The target is a transcription termination/antitermination NusG family protein from Opitutae.

Target sequence: MSTATDQPPAFSTFASAANEAWWVCHTKPRCEKKFAALLSAERMAHYLPTITSIRRYGNRERSFTKPLFPSYVFARVPLERKARIYQMDLLARTIPVTDEPQFLQQLADVQKIVSSGFETTIHPLFKKGAPVRVVSGPLRGVEGIIDDPKNPSGIIVAVDVLQQGLHIAINLADLKLLQQ

Starting binder: MTKEEIANLFHLANFGINQYFGEKFDKYDEFDEDGEVIETEEYKKILKEFKEASDKLNKLYDELQ

Co-folded model of the target and the binder:
Amino acid sequence: MSTATDQPPAFSTFASAANEAWWVCHTKPRCEKKFAALLSAERMAHYLPTITSIRRYGNRERSFTKPLFPSYVFARVPLERKARIYQMDLLARTIPVTDEPQFLQQLADVQKIVSSGFETTIHPLFKKGAPVRVVSGPLRGVEGIIDDPKNPSGIIVAVDVLQQGLHIAINLADLKLLQQ
Amino acid sequence: MTKEEIANLFHLANFGINQYFGEKFDKYDEFDEDGEVIETEEYKKILKEFKEASDKLNKLYDELQ
């Protein structure tokens, strides 16, 4: 059914080969879905996380998807095709991924959150907090930082290359402090 | 400012721009029967403002590199 670009990520299988690299693609305004569609047509592996939004229109509710991290699409691009993604004229810039193992783990955690249906909000990463891991429930294995050490209600799951993260509410009993 | 500090400020500013305009799109977007965004005059106005803000930030970031 799918090529490498369409498979649901087990992000351990998305590691780049020697002739590839992951990029954070900063798109022009409101071009995320269009850019992702062009990447799909070019058969390049990519990830555009989305959330479902429900909107009232007259007396009806409509659902639609929108990008979880506006302006960003994550793409694994063959080195010889890097100029090609700029030719689509949908990008402001690309940002190199310098710590690929961390990046892929963070995207796996994002995907797990999105797939779970937990309500989440994006937040800038301003300060460091106590690192934790979820040890039970559908988000088991997800790593993050306690949201508010004085009144904790959940964690922030970072995407360091964006300096942003996802807040999720988690029962503190389901968290394990990570050393350091 | 270090290169890392400049990049961090860019990401924070971009986050703010995206939040501000995201809220406007959430408020004003209209959808057709197929769930696609309708390019109303209000949509076009908001998009133009978003592009202008984004272009200014990107230009500044490029100059600081």

All structures and effects described here are computed predictions, not measurements.

## Mutant 1

How do glutamine 19 to valine and aspartate 62 to tyrosine look for binding? The binder's Gln19 grazes target Ile122, and its Asp62 forms a salt bridge with target Arg93.

Result: Poor; predicted binding deteriorates. Val19 finds no stable partner, and Tyr62 only brushes target Ala92 and Arg93. Losing the charge pair may contribute. The starting binder remains the parent sequence.

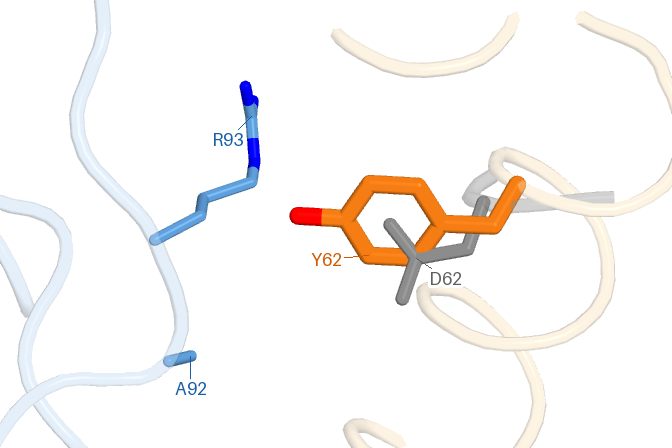
Aspartate 62 to tyrosine beside target Ala92 and Arg93, with the old side chain gray, the new one orange and target residues blue. Only one of the repeated predictions is pictured each time, with dashes for its possible hydrogen bonds; the text goes by what most predictions agree on, which may be fewer bonds.

## Mutant 2

Suppose asparagine 8 to serine and lysine 51 to arginine are introduced. What happens to binding? Asn8 rests against target Gln163, and Lys51 against target Pro29.

Result: It is predicted to improve. Ser8 hydrogen-bonds to Gln163, while Arg51 keeps the Pro29 contact. The short hydroxyl side chain may explain the gain, although the binder's His11 loses hydrogen bonds and neither replacement is tested alone. This becomes the parent sequence.

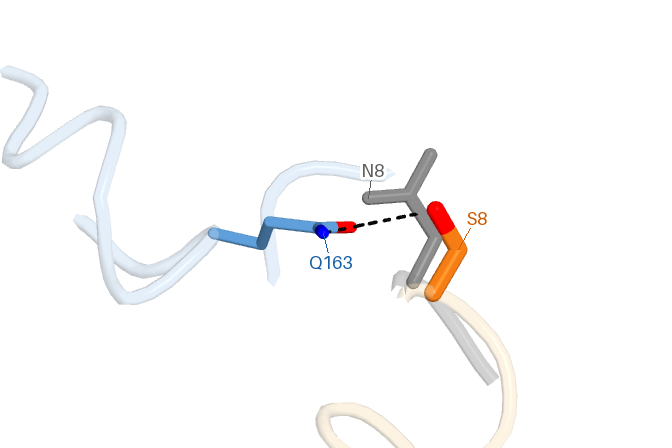
Asparagine 8 to serine, with target Gln163.

## Mutant 3

If you try phenylalanine 15 to leucine and tyrosine 43 to arginine, what do you anticipate? Phe15 lies against target Ile122, His123, Pro124 and Gln164; Tyr43 just reaches target Arg30.

Result: A steep predicted decline, and both are dropped. No reliable complex emerges, so new contacts are unknown. Leucine may cover the ring's patch poorly, or Arg43 may repel Arg30.

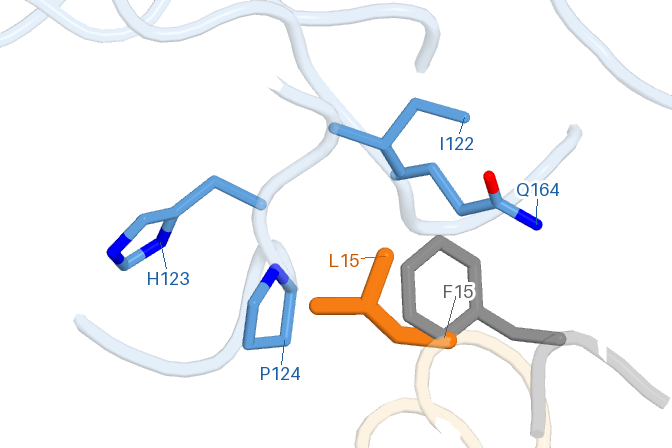
Phenylalanine 15 to leucine, with target Ile122, His123, Pro124 and Gln164.

## Mutant 4

Are phenylalanine 10 to aspartate and phenylalanine 25 to tyrosine harmful or helpful to the complex? Phe10 touches target His26, and Phe25 touches target Arg30.

Result: Helpful, by prediction. Asp10 forms a salt bridge with target Arg93, while the binder's Asp62 loses its own. Tyr25 stays against Arg30, joined by the binder's Tyr43. Fuller packing around Arg30 or the new charge pair could be responsible. Both replacements enter the parent sequence.

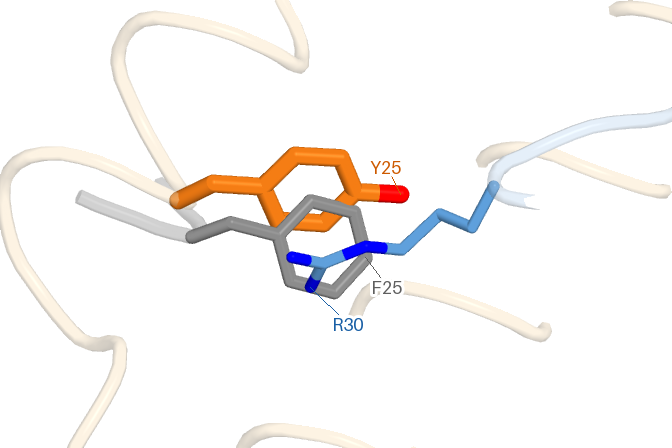
Phenylalanine 25 to tyrosine, with target Arg30.

## Mutant 5

What do aspartate 10 to tryptophan and tyrosine 28 to threonine do to the interaction? Asp10 pairs with target Arg93; Tyr28 has no lasting target contact.

Result: They tighten the modelled interaction. Trp10 spreads across target His26, Arg93 and Ile95, and the binder's Asp62 regains its bridge to Arg93. Thr28 also lacks a partner, so the broad tryptophan ring is the likelier cause, though an indirect effect of Thr28 is possible. This is the new parent sequence.

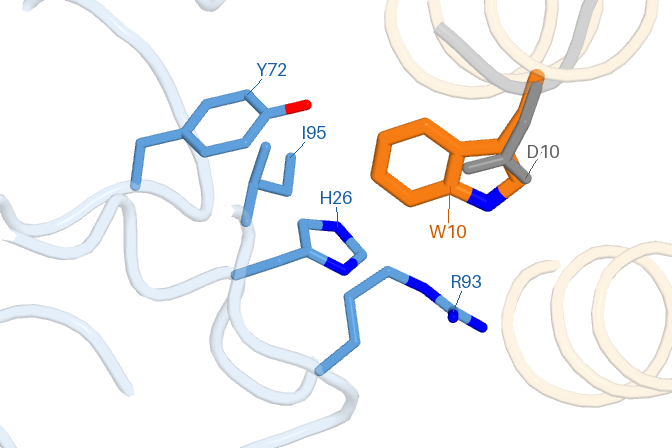
Aspartate 10 to tryptophan, with target His26, Tyr72, Arg93 and Ile95.

## Mutant 6

Do serine 8 to tyrosine and leucine 47 to arginine make this a weaker binder? Ser8 hydrogen-bonds to target Gln163, and Leu47 sits against target Pro29 and Arg30.

Result: Yes, a far weaker one in the prediction, and the parent sequence stays. Tyr8 touches Gln163 without the hydrogen bond, and Arg47 makes no steady contact. A positive charge probably suits the surface near Arg30 less well than leucine does.

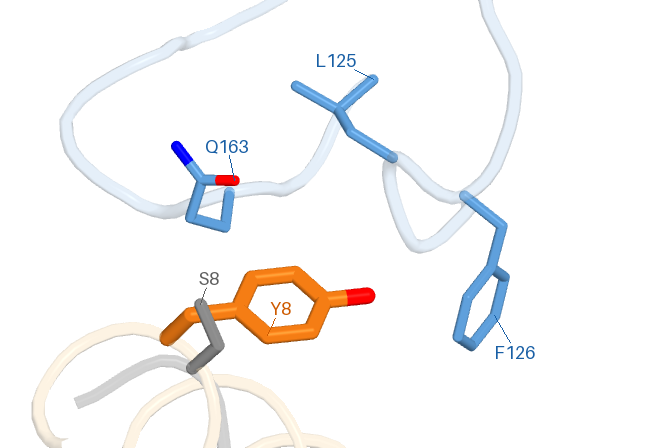
Serine 8 to tyrosine, with target Leu125, Phe126 and Gln163.

## Mutant 7

How do serine 8 to leucine and valine 37 to tryptophan look? Ser8 bonds to target Gln163, while Val37, in the binder's loop, has no regular target contact.

Result: Very poor; predicted binding deteriorates sharply, and neither is kept. The complex is too uncertain to read contacts from. Leucine cannot supply serine's hydrogen bond, and a bulky tryptophan might disturb the loop.

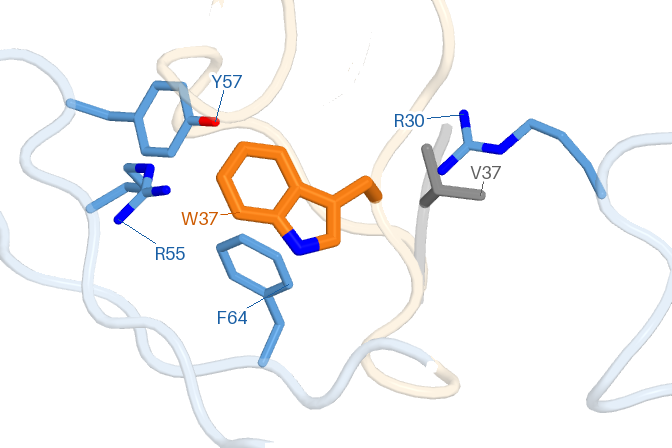
Valine 37 to tryptophan, overlaid on the parent sequence's pose, with target Arg30, Arg55, Tyr57 and Phe64.

## Mutant 8

Suppose tryptophan 10 to phenylalanine and phenylalanine 31 to leucine are introduced. What happens? Trp10 covers target His26, Arg93 and Ile95; Phe31, in the loop, meets target Tyr57 and Phe64.

Result: Binding is expected to weaken greatly, so both are discarded. Phe10 retains only Arg93, and Leu31 only Phe64. Each smaller side chain covers less of the target, which plausibly accounts for the loss.

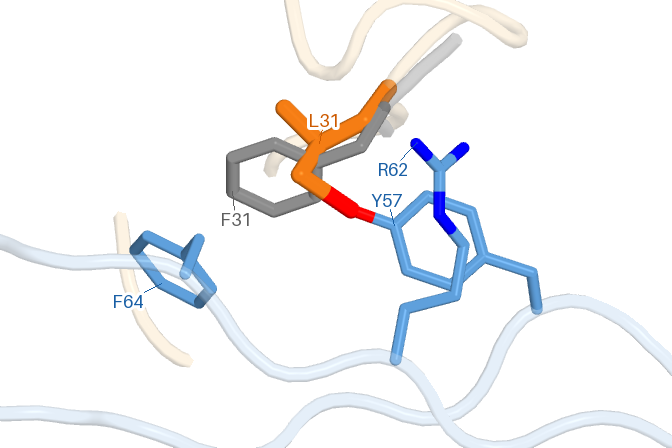
Phenylalanine 31 to leucine, with target Tyr57, Arg62 and Phe64.

## Mutant 9

If you try alanine 7 to serine and histidine 11 to phenylalanine, what do you anticipate? Ala7 skims target Gln163. His11 lies against target Leu162 and Gln163 and hydrogen-bonds to the Leu162 backbone.

Result: Essentially no predicted change, and the parent sequence stands. Ser7 remains peripheral. Phe11 gives up the hydrogen bond but extends its packing to target Tyr72, Ile95 and Val161, perhaps an even trade.

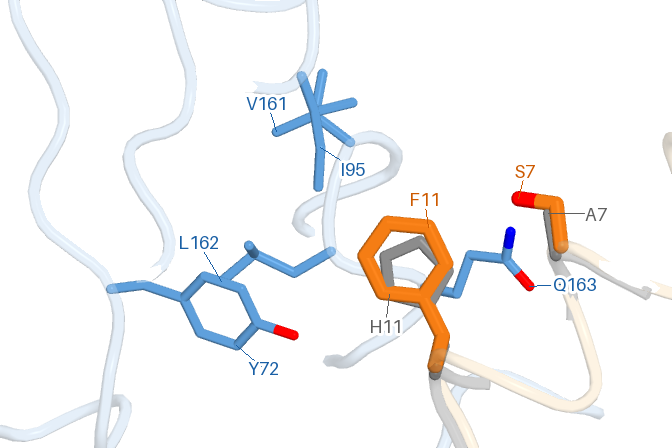
Histidine 11 to phenylalanine and alanine 7 to serine, with target Tyr72, Ile95, Val161, Leu162 and Gln163.

## Mutant 10

Are serine 8 to leucine and tyrosine 61 to tryptophan harmful or helpful? Ser8 hydrogen-bonds to target Gln163, and Tyr61 leans on target Arg93.

Result: Very harmful, as computed, and neither is adopted. Leu8 touches Gln163 without a hydrogen bond, and Trp61 still meets Arg93. Every mutant that enlarges Ser8 fares badly, suggesting a preference for a small polar residue, although each carries another replacement.

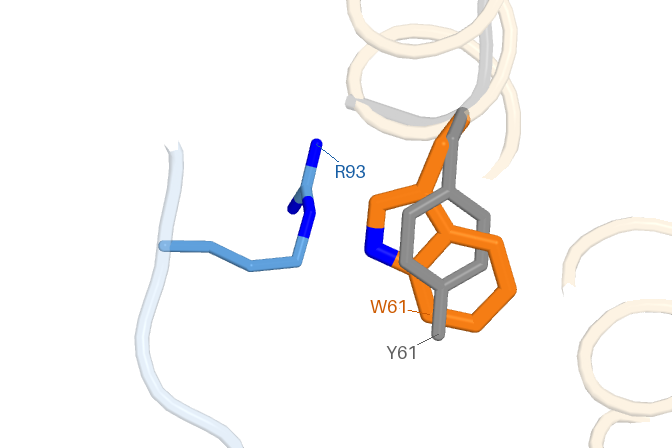
Tyrosine 61 to tryptophan, with target Arg93.

## Mutant 11

What do leucine 12 to methionine and phenylalanine 50 to valine do to the interaction? Leu12 contacts target Pro124 and Phe126; Phe50 contacts target Pro29 and Arg30.

Result: Nothing notable; the predicted interaction holds, and the parent sequence is retained. Met12 keeps leucine's partners, while Val50 keeps only Pro29. Both positions seem to tolerate another hydrophobic side chain.

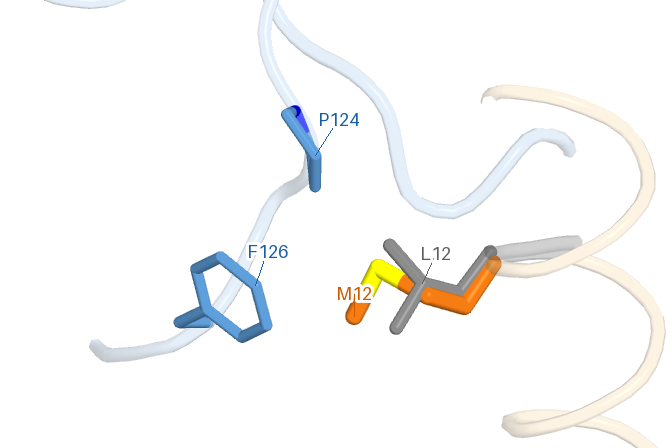
Leucine 12 to methionine, with target Pro124 and Phe126.

## Mutant 12

Do asparagine 18 to serine and phenylalanine 31 to proline weaken the binder? Asn18 touches target Pro70 and hydrogen-bonds to its backbone and to target Ser71. Phe31 rests on target Tyr57 and Phe64.

Result: Yes, predicted binding is much weaker, and both are rejected. Ser18 still touches Pro70 but loses the hydrogen bonds, probably being too short. Pro31 only grazes target Tyr57 and Arg62 and may reshape the loop. The binder's Arg51 also leaves target Pro29 and nears the like-charged target Lys28.

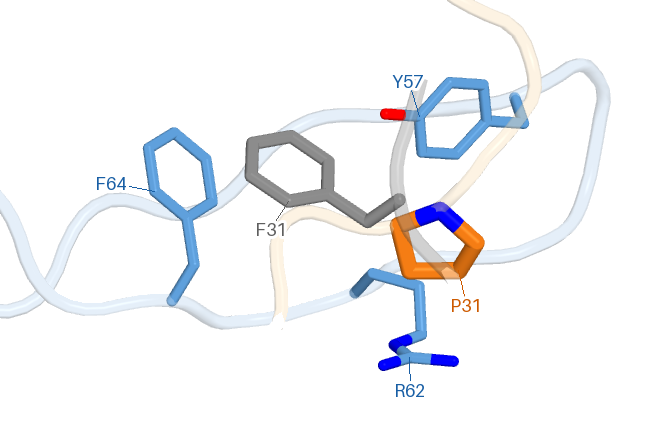
Phenylalanine 31 to proline, with target Tyr57, Arg62 and Phe64.

## Mutant 13

How do tyrosine 25 to glutamine and aspartate 26 to glutamate look? Tyr25 lies against target Arg30, and Asp26 forms salt bridges with target Arg55 and Lys66.

Result: Poor; modelled binding deteriorates, so the parent sequence stays. Gln25 touches and hydrogen-bonds to Arg30. Glu26 keeps the Lys66 bridge, trades the Arg55 bridge for a backbone hydrogen bond, and bonds to target Ser53. These new bonds apparently do not make up for the lost ring and charge pair.

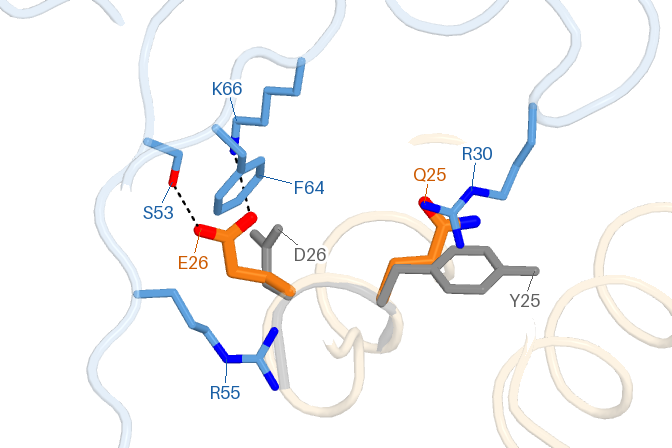
Aspartate 26 to glutamate and tyrosine 25 to glutamine, with target Arg30, Ser53, Arg55, Phe64 and Lys66.

## Mutant 14

Suppose phenylalanine 31 to tyrosine and leucine 47 to tyrosine are introduced. What happens? Phe31 meets target Tyr57 and Phe64; Leu47 meets target Pro29 and Arg30.

Result: Binding is expected to weaken, and neither is carried forward. Both tyrosines keep those partners, and Tyr31 adds contact with target Arg55 and a backbone hydrogen bond to Tyr57. The binder's Asp26 loses its Arg55 bridge, but that also happens in neutral mutants, so the contacts leave the decline unexplained.

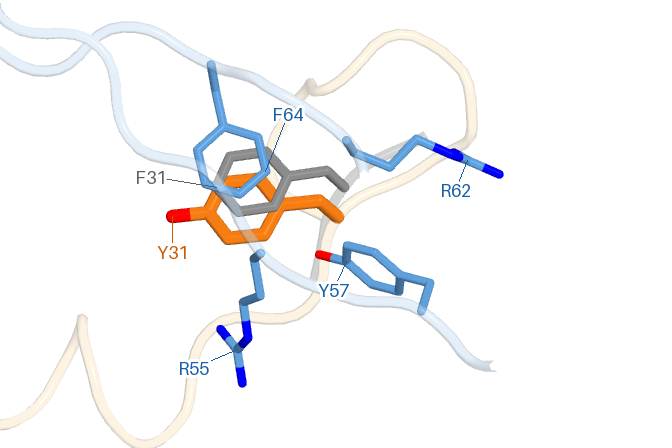
Phenylalanine 31 to tyrosine, with target Arg55, Tyr57, Arg62 and Phe64.

## Mutant 15

If you try histidine 11 to leucine and leucine 47 to glutamate, what do you anticipate? His11 touches target Leu162 and Gln163, bonding to the Leu162 backbone. Leu47 covers target Pro29 and Arg30.

Result: A predicted decline, and both are dropped. Leu11 loses the hydrogen bond without gaining phenylalanine's wider packing. Glu47 makes no stable contact, despite the nearby Arg30, suggesting that this spot favors nonpolar packing over either charge.

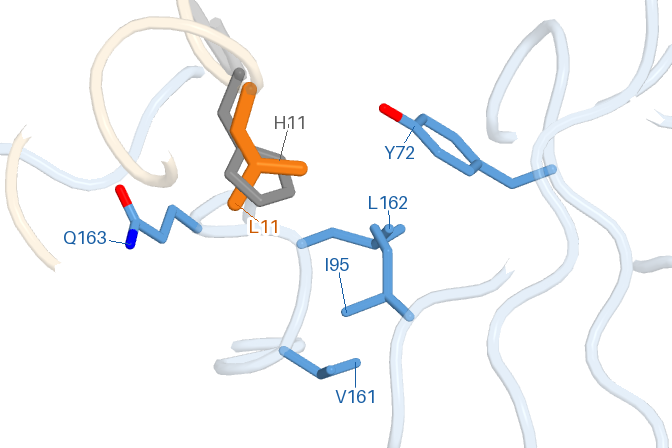
Histidine 11 to leucine, with target Tyr72, Ile95, Val161, Leu162 and Gln163.

## What the target wants

The best design is mutant 5, predicted to bind far better than the starting binder through a confidently modelled interface. It carries Ser8, Trp10, Tyr25, Thr28 and Arg51.

Final sequence: MTKEEIASLWHLANFGINQYFGEKYDKTDEFDEDGEVIETEEYKKILKEFREASDKLNKLYDELQ

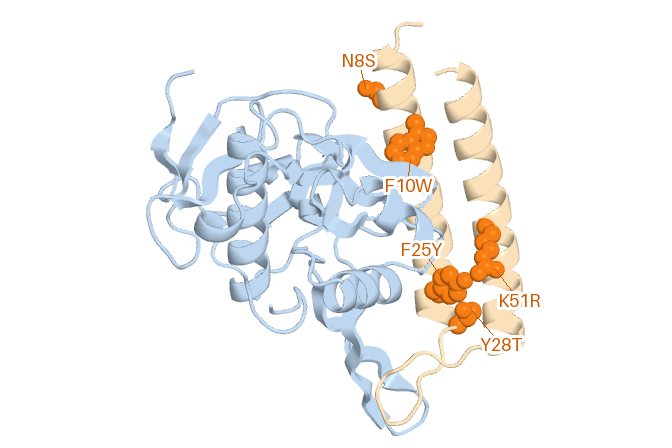
The whole final complex, with the target pale blue, the binder pale orange and side chains that differ from the start as orange spheres.

Since replacements come in pairs, single-position preferences are inferences. On the binder's first helix, the predictions favor small, polar Ser8 at target Gln163, broad Trp10 over target His26, Arg93 and Ile95, and a ring at position 11. They also favor keeping Phe15 against target Ile122 to Pro124, Asn18 bonded to target Pro70 and Ser71, aromatic Tyr25 at target Arg30, and acidic Asp26 near target Arg55 and Lys66.

In the binder's loop, they favor Phe31 against target Tyr57 and Phe64. On its second helix, they favor Leu47 over target Pro29 and Arg30, with Tyr61 and Asp62 at target Arg93. Binder positions 12 and 50 appear to accept other hydrophobic residues.

The predictions argue against bulk at binder position 8, charge at 47, and smaller side chains at 15, 18 and 31, or in place of Trp10.